The target is a type 1 glutamine amidotransferase from Acetobacteraceae.

Target sequence: MIAGRRVLIVRNSETAPEGAFGDWLAEGGARIEVTRGEDLPAREDAARAADLVVLLGSPHGVYDTHIPWVAAQRGIVARLAEAGRPIIGICFGAQMLAAATGGHAEPIGEGRAFLGVFANEEAADERFRGPFVRWHGDHFAVPPGAEVIARDGGTVQAFRQANRIGVQFHPEATAEIVKGWVARFADRVDGPAVLAAAERIAPPHALYEELVRSALAPR

Starting minibinder sequence: MSEAEEILRRFEERYGRPSIEHLLDLAFVARSDDPDEREEARRDIEAFRRAFVEIGVEDLGMTPEEARELFDRYLEENEDLRILAEVLR

Folding the sequences together gives this model.
Amino acid sequence: MIAGRRVLIVRNSETAPEGAFGDWLAEGGARIEVTRGEDLPAREDAARAADLVVLLGSPHGVYDTHIPWVAAQRGIVARLAEAGRPIIGICFGAQMLAAATGGHAEPIGEGRAFLGVFANEEAADERFRGPFVRWHGDHFAVPPGAEVIARDGGTVQAFRQANRIGVQFHPEATAEIVKGWVARFADRVDGPAVLAAAERIAPPHALYEELVRSALAPR
Amino acid sequence: MSEAEEILRRFEERYGRPSIEHLLDLAFVARSDDPDEREEARRDIEAFRRAFVEIGVEDLGMTPEEARELFDRYLEENEDLRILAEVLR
Repeated sequence: MIAGRRVLIVRNSETAPEGAFGDWLAEGGARIEVTRGEDLPAREDAARAADLVVLLGSPHGVYDTHIPWVAAQRGIVARLAEAGRPIIGICFGAQMLAAATGGHAEPIGEGRAFLGVFANEEAADERFRGPFVRWHGDHFAVPPGAEVIARDGGTVQAFRQANRIGVQFHPEATAEIVKGWVARFADRVDGPAVLAAAERIAPPHALYEELVRSALAPR
Repeated sequence: MSEAEEILRRFEERYGRPSIEHLLDLAFVARSDDPDEREEARRDIEAFRRAFVEIGVEDLGMTPEEARELFDRYLEENEDLRILAEVLR
């Protein structure tokens, strides 16, 4: 399904690269172009021409509009959605997708965050149950009419609407990526335990297939 | 509460993120061995300073120069944030 497709990956932070998902897309024959979130405003035509846009994570929140690219990305994503362009959002990218298409994103509150490896207990589709890496202090409300695919503790973990799909967890994150996050949050997590758990997670290829199917062949 | 701390409190109210935690995060990235991560931190702290200055001007009646100097001093006086003052030079 992905062979020969033009995929624009929007890397919103150098600390949150495309990881194993990017590797899987390339191995599947995708024609990948990577752009930074900062560069996306100058690249909106490229995003509109792409067969698939992938929005990656960021340490920022969708509400951090003091950062010009964060402020601009919401409008760009809204226009891509209105033009019927397929979009996959991961973590911040899912929050941005939700916020741009009628939902909302905000901090969980009171300094709370999910930092580690978690399962999604409320997922009918086993591909979305995990375990997965989660690394976020924000959450989101889905756009009106969107299908909620997975929850954990009542918190939305995956949603889709038309040819757009967002996941709050990090299916792309390799152990090497998580190691960088653990170092950054050393005082807030049991680093050795988190790394050991992350190392046991094989790249979830069945989930990757469903993300791409949801975007390129929506039902 | 100092003028810097009042501006940071207003920043937090406007943007919803604890300001000191945000600044500490940027300081960590500013120390990265990866030059692309360091440049990202540089751009982000510049954006943070711009918003800080805007609040100082709009809400506290400061000049832009006064607000910028206040921010830079706040960074220099906090050991954990001092790297950000260096990045902004």

All the structures and effects described here are model predictions, and none has been checked by experiment.

The first mutant is Ala47→Tyr, in the binder's third helix, where the alanine rests against target Ile67. It is expected to be a much stronger binder and becomes the parent sequence. The tyrosine keeps Ile67 and also reaches the target's Pro68, so the ring probably covers a hydrophobic patch that a methyl group leaves largely exposed.

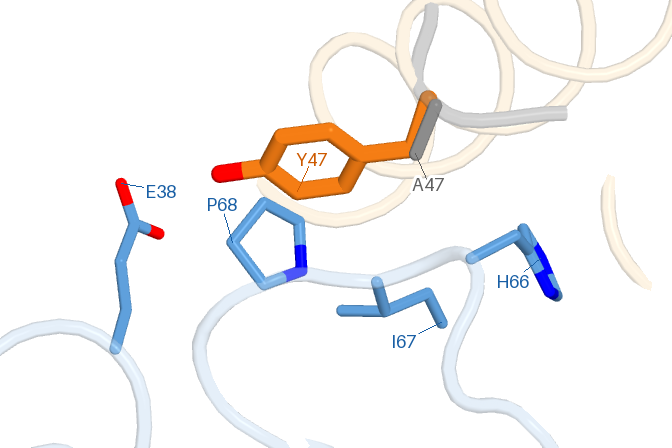
Ala47→Tyr beside target Glu38, His66, Ile67 and Pro68, with the old side chain in gray, the new one in orange and the target's residues in blue. Throughout, dashed lines are the polar contacts of just the one model drawn; the description keeps to bonds found in a majority of the models.

The next mutant combines Phe11→Leu, Asp25→Ser, Phe28→Tyr and Tyr47→Asn. In the parent, Phe11 in the first helix lies on target His66, and Tyr47 covers Ile67 and Pro68. From the second helix, Asp25 forms a salt bridge with target Arg184, while Phe28 sits against Ala183 and Arg184. The combination ranks lower and is dropped. Leu11 has no lasting contact, and on the target Ser25 now hydrogen-bonds to the Pro59 backbone, Tyr28 shifts to Phe185 and Arg188, and Asn47 retains only Pro68. Losing hydrophobic cover and a salt bridge could explain the result, though no single mutation can be blamed.

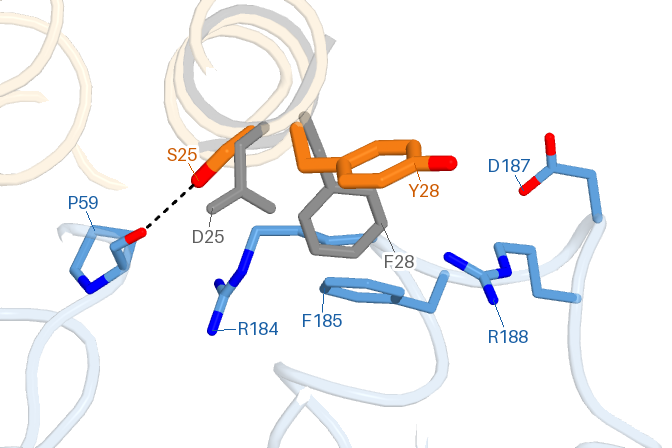
Phe28→Tyr and Asp25→Ser near target Pro59, Arg184, Phe185 and Arg188, with the parent superposed on the mutant's pose.

Arg49→Gln alters a third-helix residue that makes no consistent contact with the target. Predicted binding is essentially unchanged, and the parent stays. The glutamine makes no such contact either, as expected for a position outside the interface.

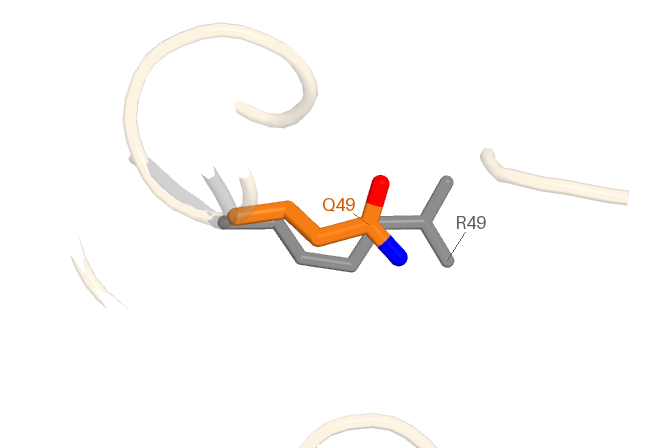
Arg49→Gln, with no target residue near enough to be drawn.

Arg17→Glu, Glu40→Lys, Arg43→Lys and Tyr47→Trp are then tried together. Arg17, in the loop after the binder's first helix, hydrogen-bonds to the target's Pro59 backbone, leans on His60 and pairs with Asp64. Glu40, in the third helix, lies against target Ser13 and hydrogen-bonds to it and to the backbone of Glu14, despite sharing that residue's charge. Arg43 pairs with target Glu38 close to the like-charged Arg36, and Tyr47 covers Ile67 and Pro68. The result is a large predicted loss, so the parent is kept. The mutant cannot be placed reliably on the target. Reversing two charges within polar networks is a plausible cause, but the four effects cannot be separated.

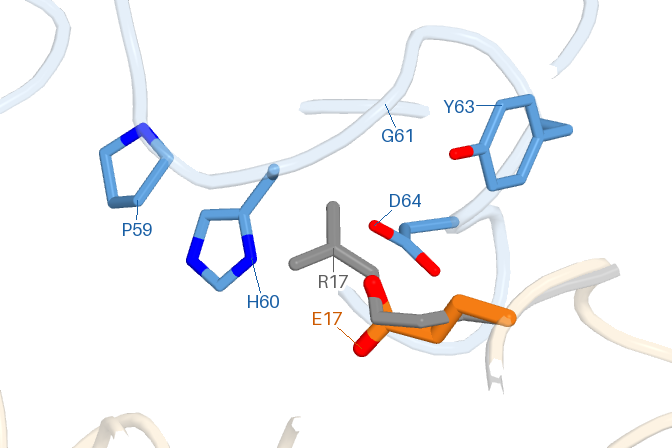
Arg17→Glu, modelled on the parent's pose, near target Pro59, His60, Tyr63 and Asp64.

Glu40→Gln, on its own, puts an amide in place of the carboxylate that engages target Ser13 and the Glu14 backbone. This mutant is predicted to bind far more weakly and is discarded. The glutamine keeps both hydrogen bonds and removes the like-charge pairing, but it no longer nestles against Ser13, and binder Asp25 loses its salt bridge to target Arg184. These differences hardly account for so large an effect. Perhaps the site needs the stronger hydrogen bonds that a charged acceptor makes.

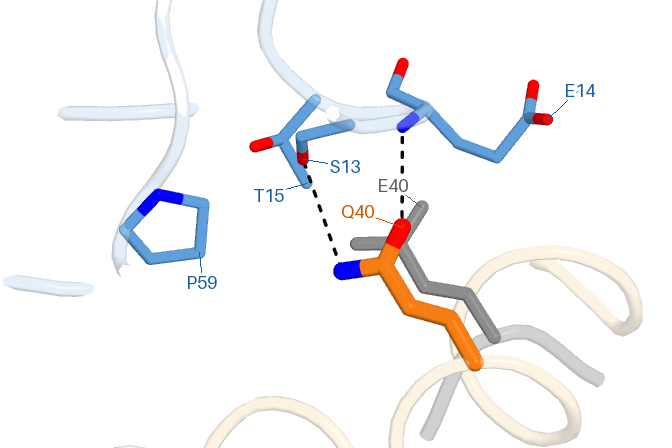
Glu40→Gln beside target Ser13, Glu14, Thr15 and Pro59.

Phe11→Tyr adds a hydroxyl to the binder ring that lies on target His66. The mutant ranks about level with the parent, which is retained. The tyrosine only grazes His66, suggesting that close contact here contributes little.

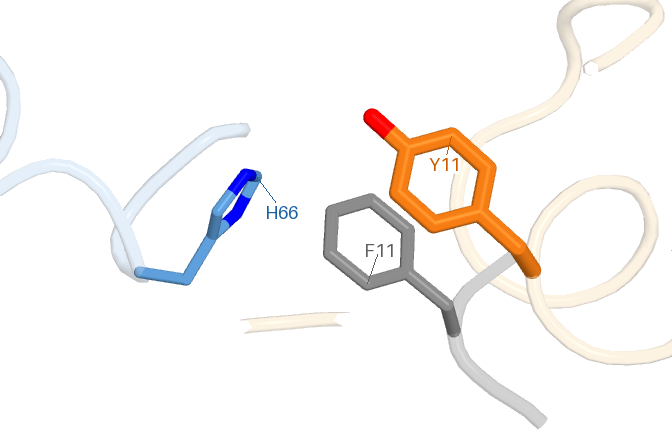
Phe11→Tyr next to target His66.

Tyr15→Lys replaces another ring on target His66, this one in the binder's first loop. No real change in binding is predicted, and the mutation is not kept. The lysine just brushes the target's Tyr63 and Asp64, so an aromatic residue seems dispensable here in this parent.

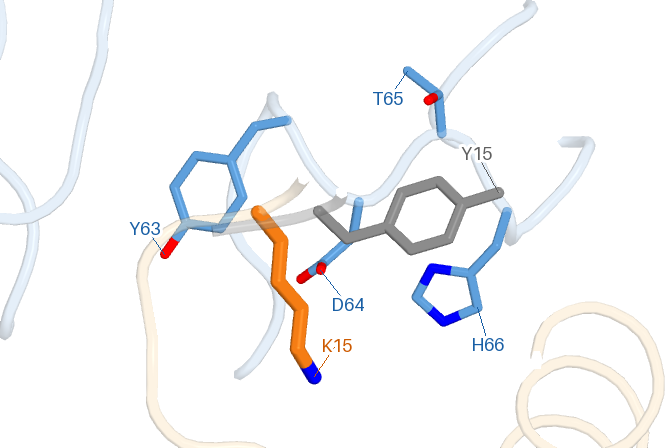
Tyr15→Lys near target Tyr63, Asp64, Thr65 and His66.

Arg17→Ala cuts back the binder side chain that reaches the target's Pro59 backbone, His60 and Asp64. It is expected to hurt badly, and Arg17 stays. No dependable binding mode emerges for the mutant. Alanine can supply neither the hydrogen bond nor the salt bridge, which suggests that the arginine helps anchor the loop in this parent.

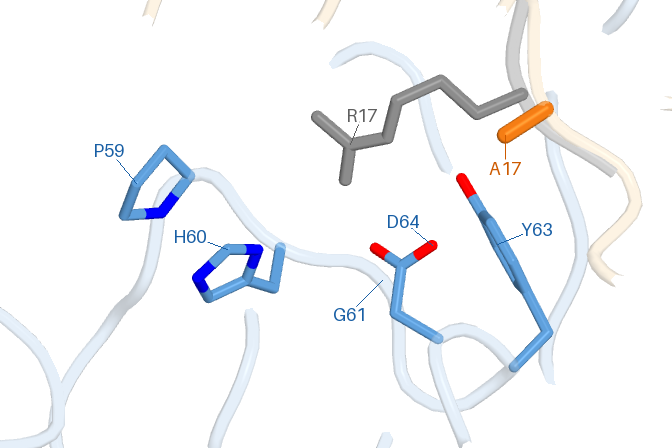
Arg17→Ala, modelled on the parent's pose, near target Pro59, His60, Tyr63 and Asp64.

Another mutant brings together Tyr15→Lys, Phe28→Arg, Val29→Gln and Glu40→Asp. On the target, the original residues touch His66 (Tyr15), Ala183 and Arg184 (Phe28), the edge of Arg184 (Val29), and Ser13 and Glu14 (Glu40). It ranks far below the parent and is set aside. Its position on the target is too uncertain to assign contacts. Since Lys15 is tolerated alone, suspicion falls on the others: Arg28 would bring positive charge toward target Arg184, and Asp40 may be too short for the glutamate's hydrogen bonds.

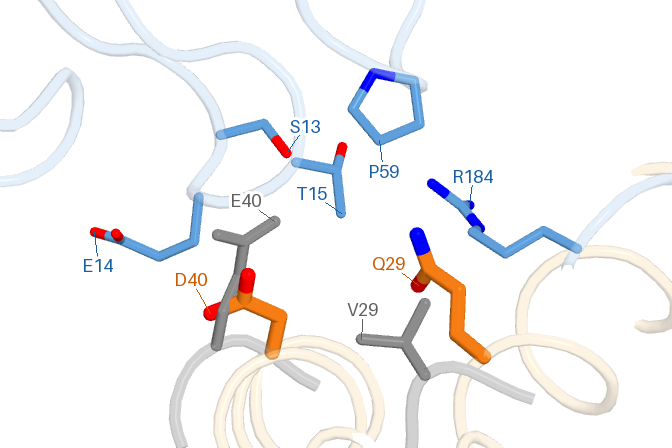
Glu40→Asp and Val29→Gln with target Ser13, Glu14, Thr15, Pro59 and Arg184.

Next come Gly16→Arg, Val29→Asn, Glu37→Ile and Leu70→Ala. Gly16, in the binder's loop, lightly touches target Tyr63 and Pro107, and Val29 skims Arg184. Glu37, in the third helix, rests on target Thr15, while Leu70 in the fourth has no persistent target contact. This mutant is predicted to bind more tightly, and all four mutations enter the parent sequence. Arg16 lies along target Tyr63 and forms a salt bridge with Glu106, and Ile37 covers both Glu14 and Thr15. Asn29 only brushes Thr15, and Ala70 remains uninvolved. Filling the space at position 16 and removing an acid near target Glu14 are both reasonable explanations, though neither is tested separately.

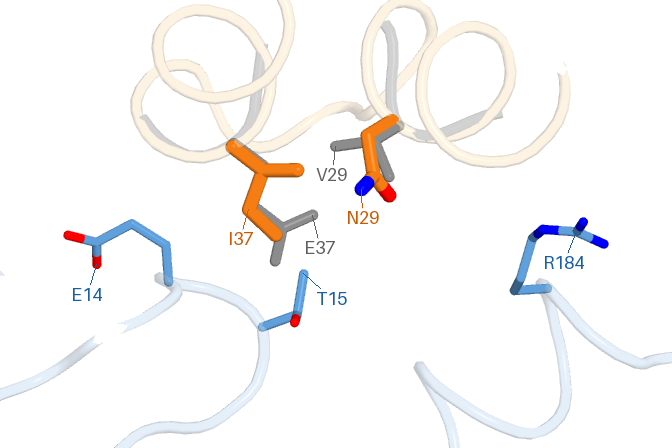
Glu37→Ile and Val29→Asn with target Glu14, Thr15 and Arg184.

Tyr15→Gln, His22→Ala, Phe28→Val and Glu40→Lys are made on this parent. Tyr15 sits on target His66, and His22 in the second helix makes glancing contact with His60, Asp64 and His66. Phe28 lies on target Ala183 and Arg184, and Glu40 holds Ser13 and the Glu14 backbone. The mutant is expected to be a much weaker binder and is not taken forward. It docks differently, with Gln15 and Ala22 making no stable contacts and Val28 on target Ala193. Lys40 meets the target's Phe118 and the Ala119 backbone and pairs with Asp152. These new contacts probably reflect loss of the original fit more than discovery of a useful site.

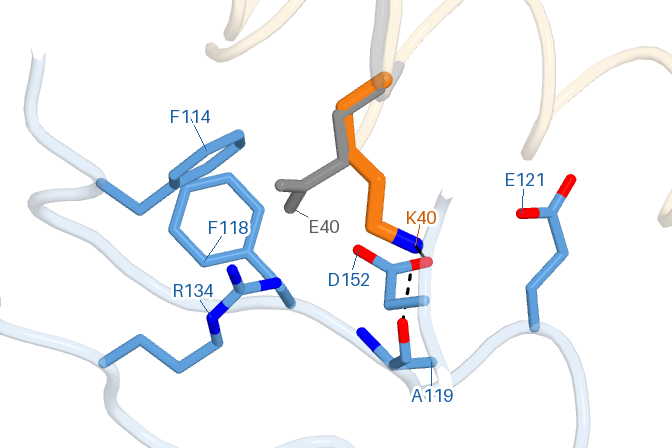
Glu40→Lys near target Phe118, Ala119 and Asp152, with the parent superposed on the mutant's pose.

Arg16→Tyr exchanges the loop residue that lies along target Tyr63 and pairs with Glu106. It is a predicted gain, and this becomes the parent sequence. Tyr16 gives up the salt bridge but fits against both Tyr63 and Pro107, surfaces that should suit an aromatic ring. Its neighbors adjust too: binder Tyr15 picks up target Thr65, Pro18 picks up His66, and Glu21 gains a backbone hydrogen bond with Arg184. Meanwhile binder Ala51 leaves target His66, and Arg17 loses its bonds to Pro59 and Asp64. Better packing of the loop seems to outweigh the lost polar contacts.

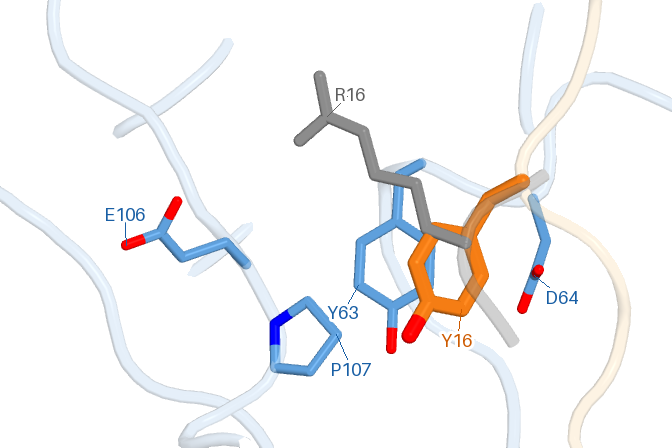
Arg16→Tyr among target Tyr63, Asp64, Glu106 and Pro107.

Glu40→Ser shortens and neutralizes the binder residue that hydrogen-bonds to target Ser13 and Glu14. Binding is predicted to be far weaker, so the glutamate remains. The mutant has no convincing placement on the target. Taken with the glutamine result, this suggests that a polar group is not enough and that the carboxylate matters, probably along with its reach.

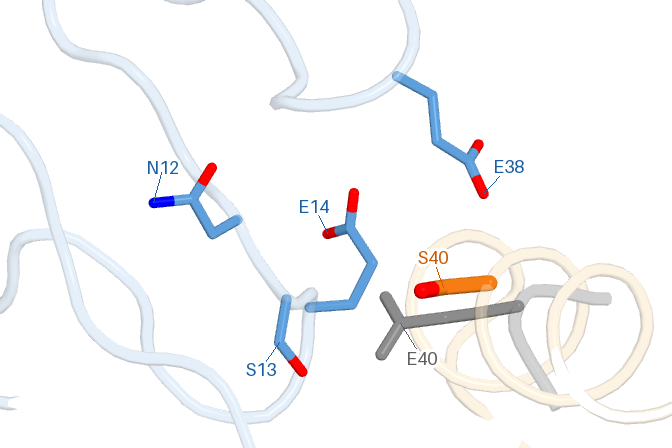
Glu40→Ser, modelled on the parent's pose, near target Asn12, Ser13, Glu14 and Glu38.

Asn29→Met changes a second-helix residue that scarcely reaches target Thr15. It is expected to make little difference, and the parent stands. The methionine settles against target Arg184, but binder Glu21 loses its backbone hydrogen bond with that arginine and Asp25 no longer rests on it. One contact appears simply to be traded for others.

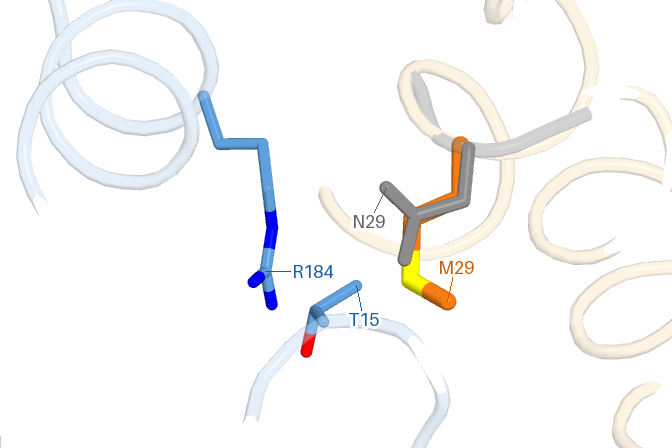
Asn29→Met with target Thr15 and Arg184.

Tyr15→Gly removes the binder side chain that now covers target Thr65 and His66. The mutant ranks lower and is not adopted. Gly15 only skims target Tyr63, and the loop rearranges. Tyr16 moves from target Tyr63 and Pro107 to Asp64 and His66, Pro18 leaves His66, and Arg17 regains its bond to the Pro59 backbone. Because lysine is tolerated here in an earlier parent, the cost may lie more in glycine's flexibility and the displacement of Tyr16 than in the missing ring.

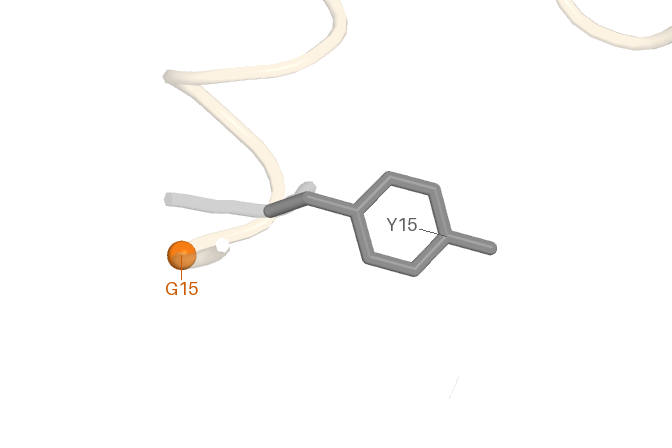
Tyr15→Gly, with the parent superposed on the mutant's pose and no target residue near enough to be drawn.

The best design overall differs from the start by Gly16→Tyr, Val29→Asn, Glu37→Ile, Ala47→Tyr and Leu70→Ala. It is expected to be a much stronger binder than the starting sequence, and its interface is modelled with confidence.

Final sequence: MSEAEEILRRFEERYYRPSIEHLLDLAFNARSDDPDIREEARRDIEYFRRAFVEIGVEDLGMTPEEAREAFDRYLEENEDLRILAEVLR

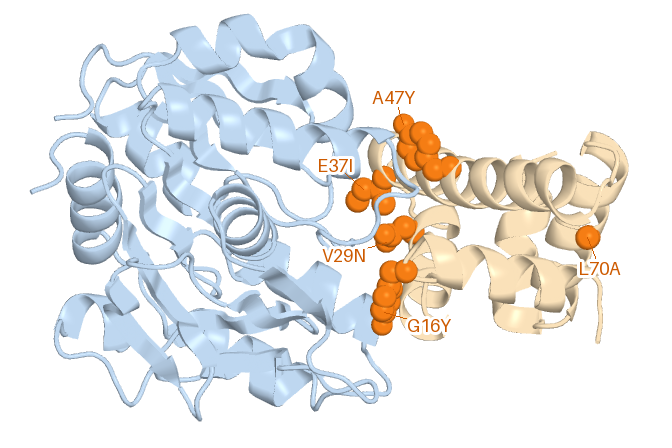
The final complex, with the target in pale blue, the binder in pale orange and the side chains that differ from the start as orange spheres.

The predictions favor a binder with aromatic rings on two target patches: Tyr47 over Ile67, Pro68 and, in the final complex, Trp69, and Tyr16 against Tyr63 and Pro107. They also favor glutamate at binder position 40, hydrogen-bonded to target Ser13 and the Glu14 backbone, since every mutant that changes it ranks far lower despite the nearby like charge. Arg17 is worth keeping because alanine there is a large predicted loss in an earlier parent, although its polar contacts disappear once Tyr16 is present.

Less directly supported are Phe28 on target Ala183 and Arg184, the acidic Glu21 and Asp25 pairing with Arg184, Ile37 over Glu14 and Thr15, Arg43 pairing with Glu38, and Asp44 hydrogen-bonding to His60, none of which is varied alone. Binder positions 11, 29 and 49 tolerate the single mutations tried, and position 15 accepts lysine in an earlier parent. The predictions argue against glycine at 15, small side chains at 17 and 47, and any neutralizing, shortening or charge reversal of Glu40.